# Fitting a nanobody to an ArsR-type helix-turn-helix protein

A lone tryptophan sits on a strand of the target, an HTH arsR-type domain-containing protein. It belongs to a site that also takes in an acidic loop and a helix bearing both charged and nonpolar side chains.

Target sequence: MQDAADDASELLKALANRHRLLILCQLIDGERSVGQLAEFLGIRDSTVSQHLALLRRDRIIAGRRDGQTIWYRIESEPARNVIAALYGSFCAV

Starting nanobody: EVQLVESGGGLVQPGGSLRLSCAASGFFFRSYGMSWVRQAPGKGLEWIGRIHVLGSTDYNPSLKSLVTISRDNSKNTLYLQMNSLRAEDTATYYCARNSPSVPPERPGSVDALDYWGQGTTVTVSS

Predicted structure:
Amino acid sequence: MQDAADDASELLKALANRHRLLILCQLIDGERSVGQLAEFLGIRDSTVSQHLALLRRDRIIAGRRDGQTIWYRIESEPARNVIAALYGSFCAV
Amino acid sequence: EVQLVESGGGLVQPGGSLRLSCAASGFFFRSYGMSWVRQAPGKGLEWIGRIHVLGSTDYNPSLKSLVTISRDNSKNTLYLQMNSLRAEDTATYYCARNSPSVPPERPGSVDALDYWGQGTTVTVSS
């Protein structure tokens, strides 16, 4: 089925970026705000927001509004599982 | 369906040690943080600690010296090692999965858990 391969390919393309990988790594254990992600990555909030928009477009993450803060979490189970597997393979070394 | 099944409870003498296990199924265990919680008879739920996806642990400060949480991702199993047990450690012990919808720096609490096991009972008595 080409549709399943197309879906997997689009997921891998969305993950093939240093900042987006690091963002998803920070989200694996729970939700975070733009400010927390920017602080952790050491980059501007606006840069993080641009990457979050791409991840949200691809339905990899979702946002929850709580007051004036949006809390992002990984929504895609395939994405969560890929990120966890990458950490298990690399962090175990 | 998510299932968490605790085992290893029983009767232990004061000063003794016990290791509890939690077998997980129905989800990709490696991609979730996990917690232990206990409830002494007639008391409320007490959060014991958690282990994150990446392996770091956080403990209830009052229990930190008595417990160690670990996981074996190849066996889909969460562990709780308890040492120097006292009568007040008598409780039902629950395995639970950390909710991905809660900030990970938030202090550990029972409100941050989305799936629970049925519990295993530990009795510390001479």
């Amino acid at each position: 089925m080409q549709d399943a391969a197309d879906d997997a390919s689009e997921l891998l393309k969305a993950l093939a970026n240093r900042h987006r990988l690091l963002i998803l790594c920070q989200l694996i254990d729970g939700e975070r705000s733009v400010g927390q992600l920017a602080e952790f990555l050491g980059i501007r909030d606006s840069t993080v927001s641009q990457h979050l928009a791409l991840l949200r477009r691809d339905r990899i993450i979702a946002g929850r509004r709580d007051g004036q803060t949006i809390w992002y979490r990984i929504e895609s189970e395939p994405a969560r599982n890929v990120i966890a597997a990458l950490y298990g393979s690399f962090c175990a070394v | 369906e998510v299932q968490l099944v605790e085992s290893g409870g029983g009767l232990v003498q004061p000063g003794g040690s016990l290791r509890l296990s939690c077998a997980a199924s129905g989800f990709f265990f490696r991609s979730y943080g996990m917690s232990w919680v206990r409830q002494a008879p007639g008391k409320g739920l007490e959060w014991i600690g958690r282990i994150h996806v990446l392996g770091s642990t956080d403990y209830n400060p009052s229990l930190k010296s008595l417990v160690t949480i670990s996981r074996d991702n190849s066996k889909n199993t969460l562990y709780l090692q308890m040492n120097s047990l006292r009568a007040e450690d008598t409780a039902t012990y629950y395995c639970a999965r950390n909710s991905p919808s809660v900030p990970p720096e938030r202090p550990g609490s029972v409100d941050a858990l989305d799936y629970w096991g049925q519990g295993t009972t530990v009795t510390v008595s001479s």

In the starting model, the nanobody's first binding loop, CDR1, lay along the target helix carrying E77, R80, N81 and A84. CDR2 met target I28, D29 and Y87, while CDR3 followed the target loop from D29 to R32 and reached the tryptophan, W71. Residues are numbered sequentially along each chain, not by an antibody scheme.

Each variant was compared with the parent sequence, meaning the best design up to that point, and every change was made in the nanobody. All structures and effects on binding came from computation, not measurement.

## 1. S99->N and V102->T

In CDR3, S99 had no steady contact with the target, while V102 formed a backbone-to-backbone hydrogen bond with target E31. The variant was predicted to bind worse. It could not be placed reliably on the target, so the cause remained unclear.

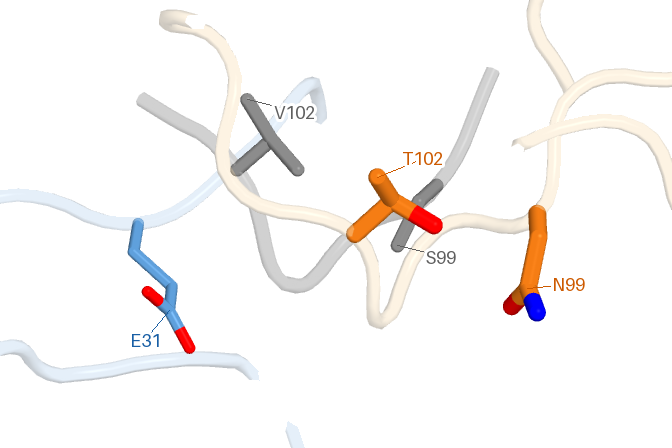
V102->T and S99->N near target E31, with old side chains in gray, new ones in orange and target residues in blue. Dashes in these pictures mark polar contacts in a single prediction; some don't hold up in repeat predictions, and the text doesn't count them.

## 2. Y32->E and S101->R

Y32 in CDR1 hydrogen-bonded to target E77 and lay against E77 and R80, while S101 in CDR3 grazed target E31, R64 and R73. Predicted affinity decreased sharply, and no dependable model of the complex emerged. Repulsion may have contributed at either position, with glutamate introduced near E77 and arginine near R64 and R73. An aromatic ring was also lost.

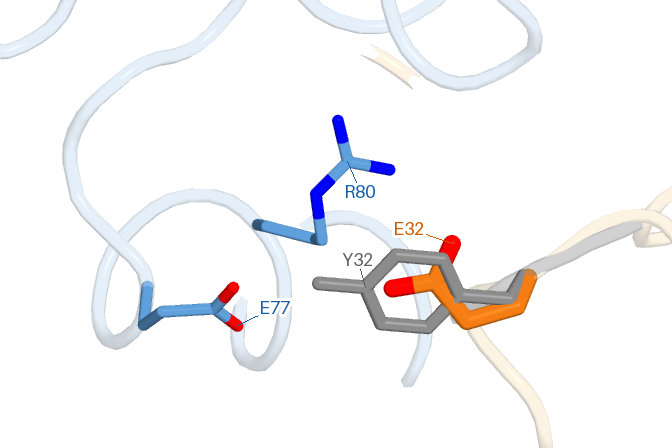
Y32->E beside target E77 and R80, with the variant laid onto the parent's pose.

## 3. V53->H and V102->R

V53 in CDR2 rested against target I28 and D29 and made a backbone hydrogen bond to D29. V102 paired with the backbone of target E31. Together the changes were computed to be unfavorable, and the binding geometry was uncertain. A larger, more polar histidine may fit poorly beside the nonpolar I28, although the arginine could also have been responsible.

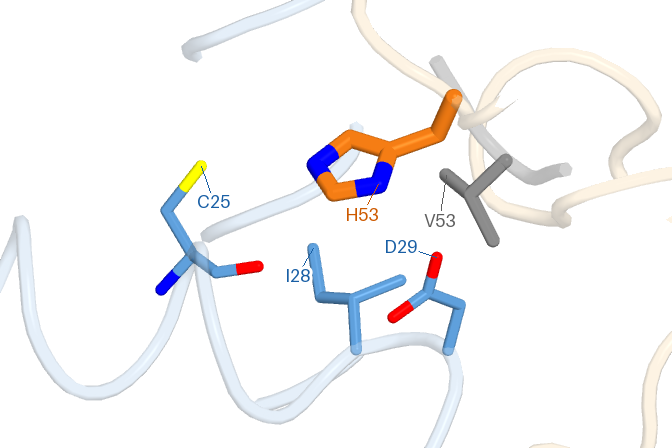
V53->H with target C25, I28 and D29.

## 4. S101->A and P103->L

S101 made only glancing contacts, whereas its CDR3 neighbor P103 sat against target E31 and W71. This pair was predicted to be deleterious. Without a trustworthy pose, one can only suggest that losing the serine hydroxyl or the rigid proline ring unsettled the loop.

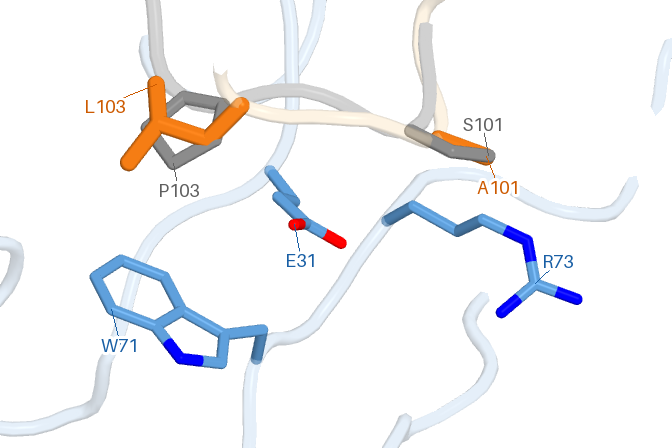
P103->L and S101->A near target E31, W71 and R73, with the variant laid onto the parent's pose.

## 5. V53->L and E105->Q

V53 contacted target I28 and D29, and E105 in CDR3 formed a salt bridge with target R32. The variant was predicted to bind more weakly, and its contacts could not be assigned with confidence. Glutamine lacks the charge for a salt bridge, and leucine needs more room than valine. Either could account for the loss.

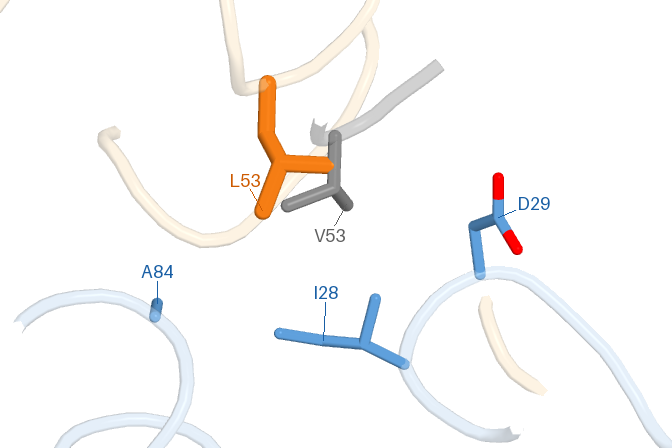
V53->L with target I28, D29 and A84.

## 6. P103->N

This change replaced the proline lying against target E31 and W71 with a polar amide. It was predicted to be neutral, and the parent sequence stayed as it was. N103 only brushed those two residues, suggesting that close packing here contributed little.

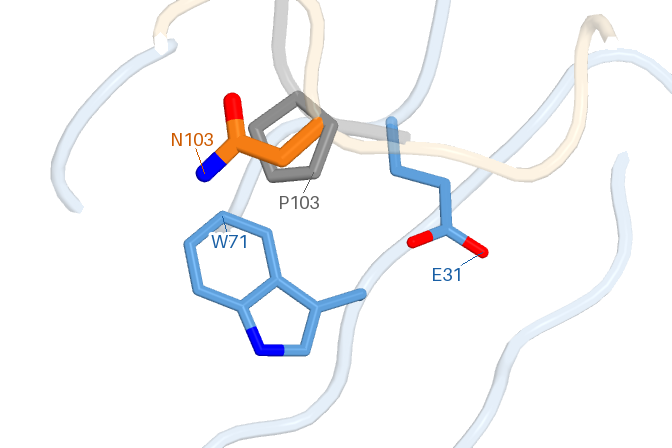
P103->N beside target E31 and W71.

## 7. V102->Y and P103->N

The same replacement of P103, next to target E31 and W71, was combined with a tyrosine in place of V102, the backbone partner of E31. Predicted affinity increased, and this variant became the parent sequence.

Y102 kept the backbone hydrogen bond, and N103 again made only light contact. Nanobody E105 traded its salt bridge with target R32 for a hydrogen bond to target Q36, while nanobody R30 and P104 lost their packing against target A84 and D29, respectively. Since P103->N alone had been neutral, the tyrosine probably supplied the gain, though its contacts did not explain how.

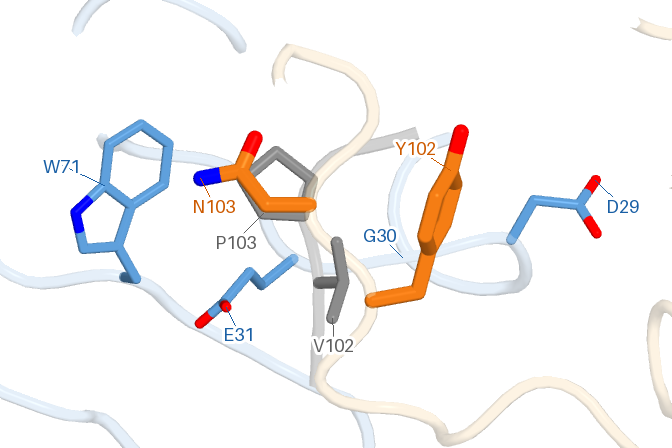
V102->Y and P103->N with target D29, G30, E31 and W71.

## 8. S31->Y and G33->R

In CDR1, S31 nestled against target R80, made a backbone hydrogen bond to it and also hydrogen-bonded to target N81. G33 had no steady partner. The combination was computed to be strongly unfavorable and gave no reliable pose. Two very small residues had become very large ones, which may have crowded the loop's close approach to the helix.

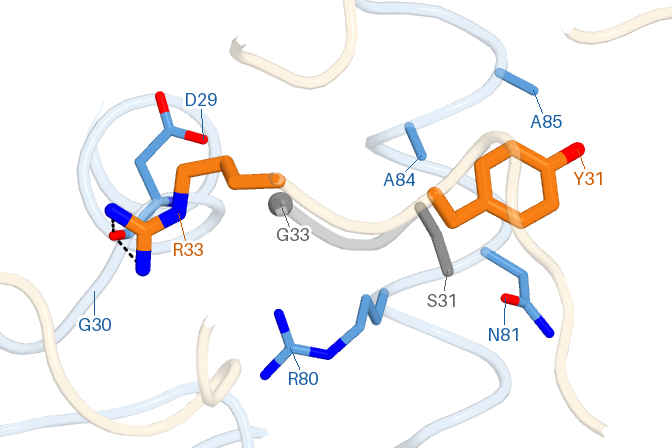
S31->Y and G33->R with target D29, G30, R80, N81, A84 and A85.

## 9. P100->A and N103->I

P100 in CDR3 lightly touched target G30, E31, R73, I74 and R80, and N103 skimmed target E31 and W71. This variant was predicted to bind far worse. Its position on the target was unresolved. The proline may help hold CDR3 in shape, but its removal could not be separated from the arrival of isoleucine.

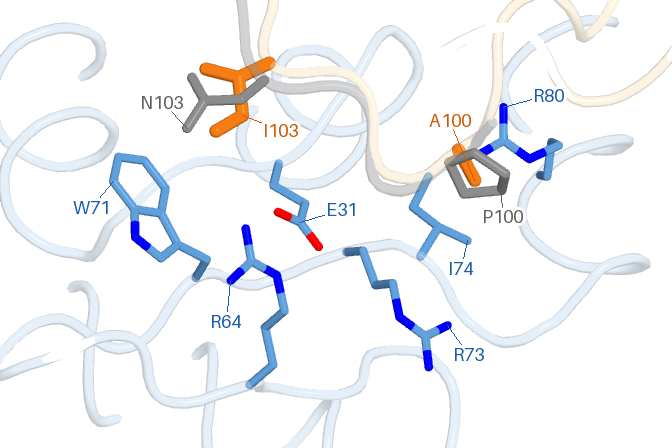
P100->A and N103->I with target E31, R64, W71, R73, I74 and R80.

## 10. V53->Y and Y102->K

V53 sat by target I28 and D29, and Y102 held the backbone bond to target E31. Predicted affinity decreased steeply, with no convincing model of the complex. Tyrosine may be too bulky for the space valine occupied, and lysine removed the ring that had probably helped in variant 7.

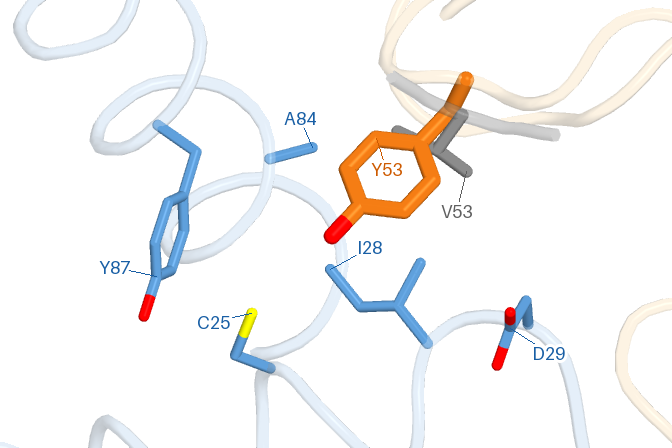
V53->Y with target C25, I28, D29, A84 and Y87.

## 11. Y32->W

Y32 leaned on target E77 and R80 and hydrogen-bonded to E77. Tryptophan in its place was predicted to be beneficial and was carried forward.

W32 lay against R80 without the hydrogen bond, so a broad aromatic face beside the arginine seems to matter more than that bond. Elsewhere, nanobody R50 gained a salt bridge with target D29, H52 met target Y87, and P104 regained target D29. Meanwhile V53 lost its packing and backbone bond with target D29, and E105 lost its bond to target Q36.

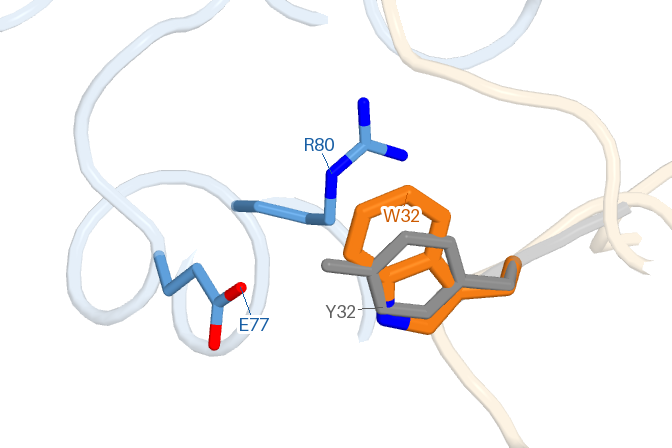
Y32->W beside target E77 and R80.

## 12. R50->F and S101->H

In the new parent sequence, R50 in CDR2 formed a salt bridge with target D29, and S101 both touched and hydrogen-bonded to target E31. The variant was predicted to bind more weakly.

F50 scarcely reached D29, and H101 settled against target R73 instead of E31. Nanobody H52 and V53 gained hydrogen bonds to target D29, while H52 left target Y87. The new contacts apparently did not make up for the polar interactions lost at the two changed positions.

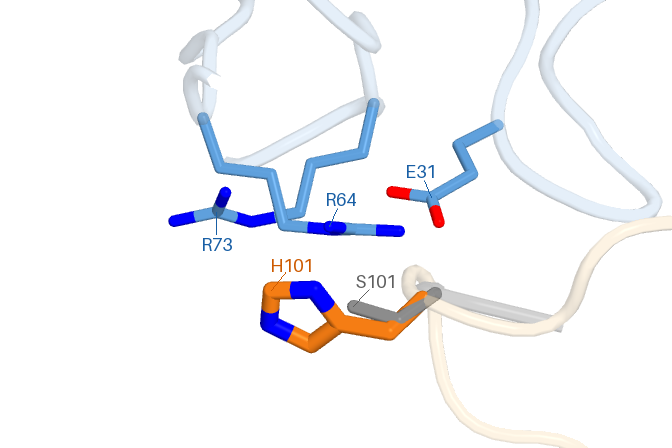
S101->H with target E31, R64 and R73.

## 13. F28->V and N103->P

F28 in CDR1 rested on target N81. N103, which here reverted to the starting proline, no longer had a steady target contact. The pair was computed to be favorable, and both changes entered the parent sequence.

V28 still met N81, and P103 had no steady partner. Nanobody S31 added packing against target N81 and V53 recovered its backbone bond to target D29, while the R50 salt bridge and the contact of H52 with target Y87 disappeared. A smaller residue may have let CDR1 settle closer, or proline may have stiffened CDR3.

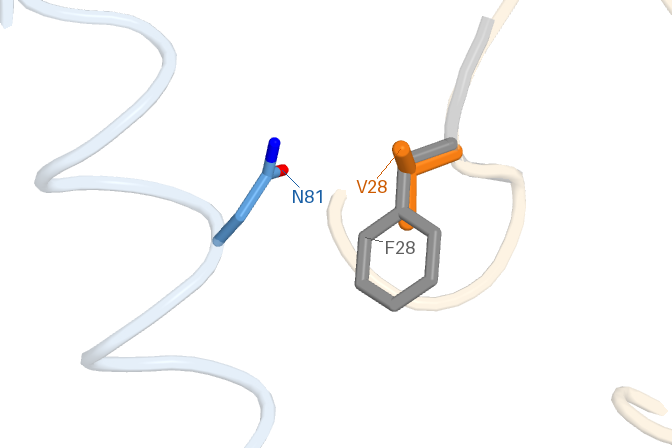
F28->V beside target N81.

## 14. S101->I

At this stage S101 made only faint contact with target E31 and R73. Isoleucine was predicted to be strongly deleterious. I101 grazed target E31 and R64, a shift too small to explain the result. The loop may need a small polar residue here, which would fit the earlier losses with arginine, alanine and histidine, although each of those came with a second change.

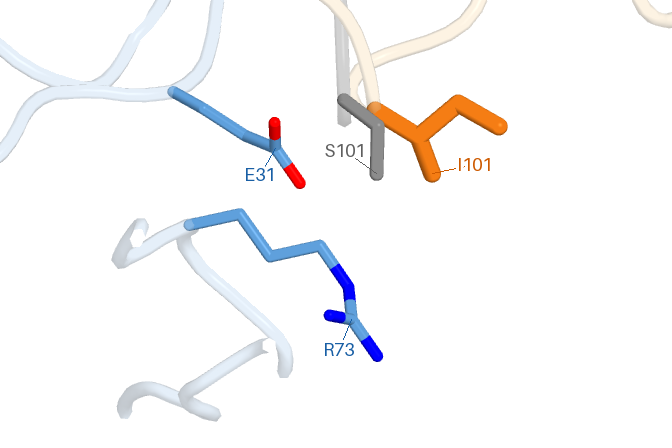
S101->I beside target E31 and R73.

## 15. L54->S and P104->A

L54 in CDR2 lay against target Y87, and P104 in CDR3 against target D29, G30 and R32. This variant was predicted to bind more tightly and became the parent sequence.

S54 kept the contact with Y87. A104 retained G30 and R32, gave up D29 and added a backbone-to-backbone hydrogen bond with target E31. Unlike proline, alanine has a backbone NH to donate, which offers a plausible explanation, though neither change was tested alone.

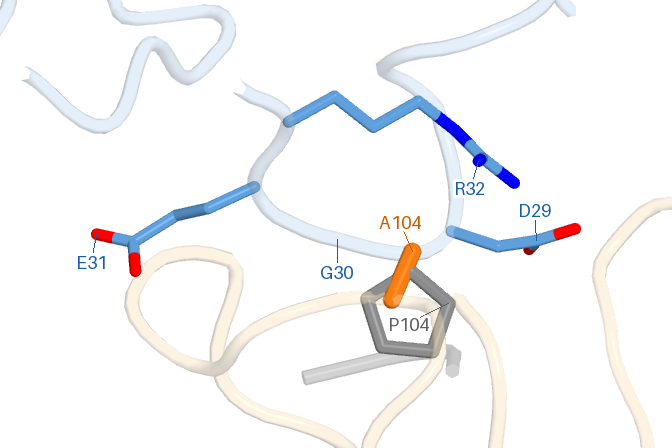
P104->A with target D29, G30, E31 and R32.

## 16. P100->L and Y102->F

P100 brushed target G30, E31, R73, I74 and R80, while Y102 paired with the backbone of target E31. The changes were computed to be highly unfavorable.

L100 pressed against R80 and F102 kept the backbone bond, but nanobody W32 lost a contact with target E77 that it had in the parent sequence. As in variant 9, removing the proline may have disturbed CDR3, though the missing tyrosine hydroxyl could also have mattered.

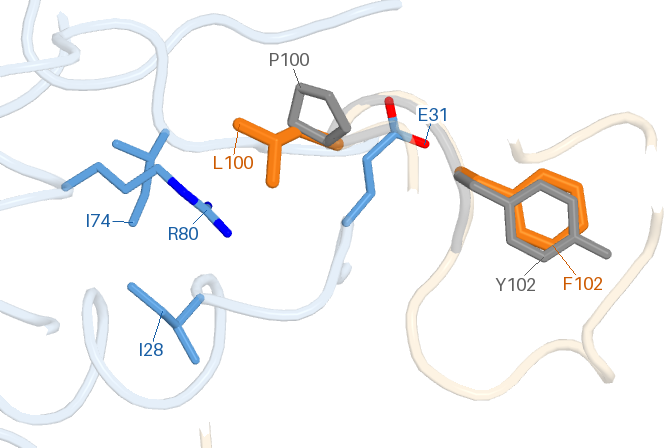
P100->L and Y102->F with target I28, E31, I74 and R80.

## 17. H52->Y and S101->D

H52 in CDR2 sat against target D29, and S101 lightly touched target E31 and R73. Predicted affinity decreased, so the parent sequence was kept.

Y52 still met target D29, now joined by packing from V53, while W32 lost target E77. D101 formed a salt bridge with target R73 but also lay close to the negative E31. That repulsion may have outweighed the bridge, although the tyrosine's share was unknown.

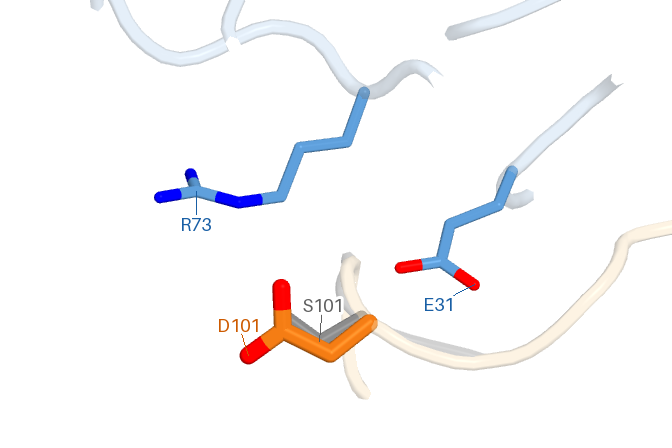
S101->D beside target E31 and R73.

## What this target wants from a binder

The best design was variant 15, which was predicted to bind far better than the start and had a confidently modelled interface. It carried F28->V, Y32->W, L54->S, V102->Y and P104->A.

Final sequence: EVQLVESGGGLVQPGGSLRLSCAASGFVFRSWGMSWVRQAPGKGLEWIGRIHVSGSTDYNPSLKSLVTISRDNSKNTLYLQMNSLRAEDTATYYCARNSPSYPAERPGSVDALDYWGQGTTVTVSS

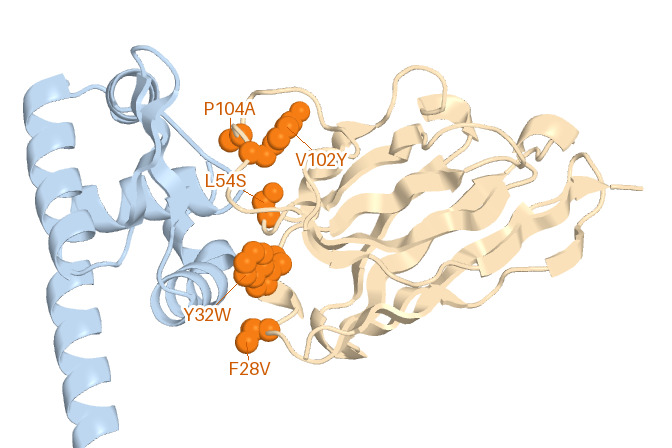
The whole final complex, with the target in pale blue, the nanobody in pale orange and side chains that differ from the start as orange spheres.

Along the target helix, the predictions favor a large aromatic at nanobody position 32, preferably tryptophan, against target E77 and R80. Beside it they favor a small S31 that hydrogen-bonds to target R80 and N81, with valine sufficient at position 28. In CDR2, the favored arrangement has H52 on target D29 and a compact V53 by target I28 and A84, while serine at position 54 is enough to meet target Y87.

At the acidic loop, the predictions favor backbone pairing, with nanobody Y102 and A104 both bonding to target E31 and a negative E105 facing target R32. Nanobody P103 rests on target W71, though asparagine was tolerated there. P100 and S101 appear worth keeping despite their light contacts.

The clearest thing to avoid is isoleucine at nanobody position 101. With less certainty, because the changes came in pairs, the predictions also disfavor bulky residues at positions 31, 33 and 53, negative charge at 32 or 101, positive charge at 101 or 102, and losing the proline at 100.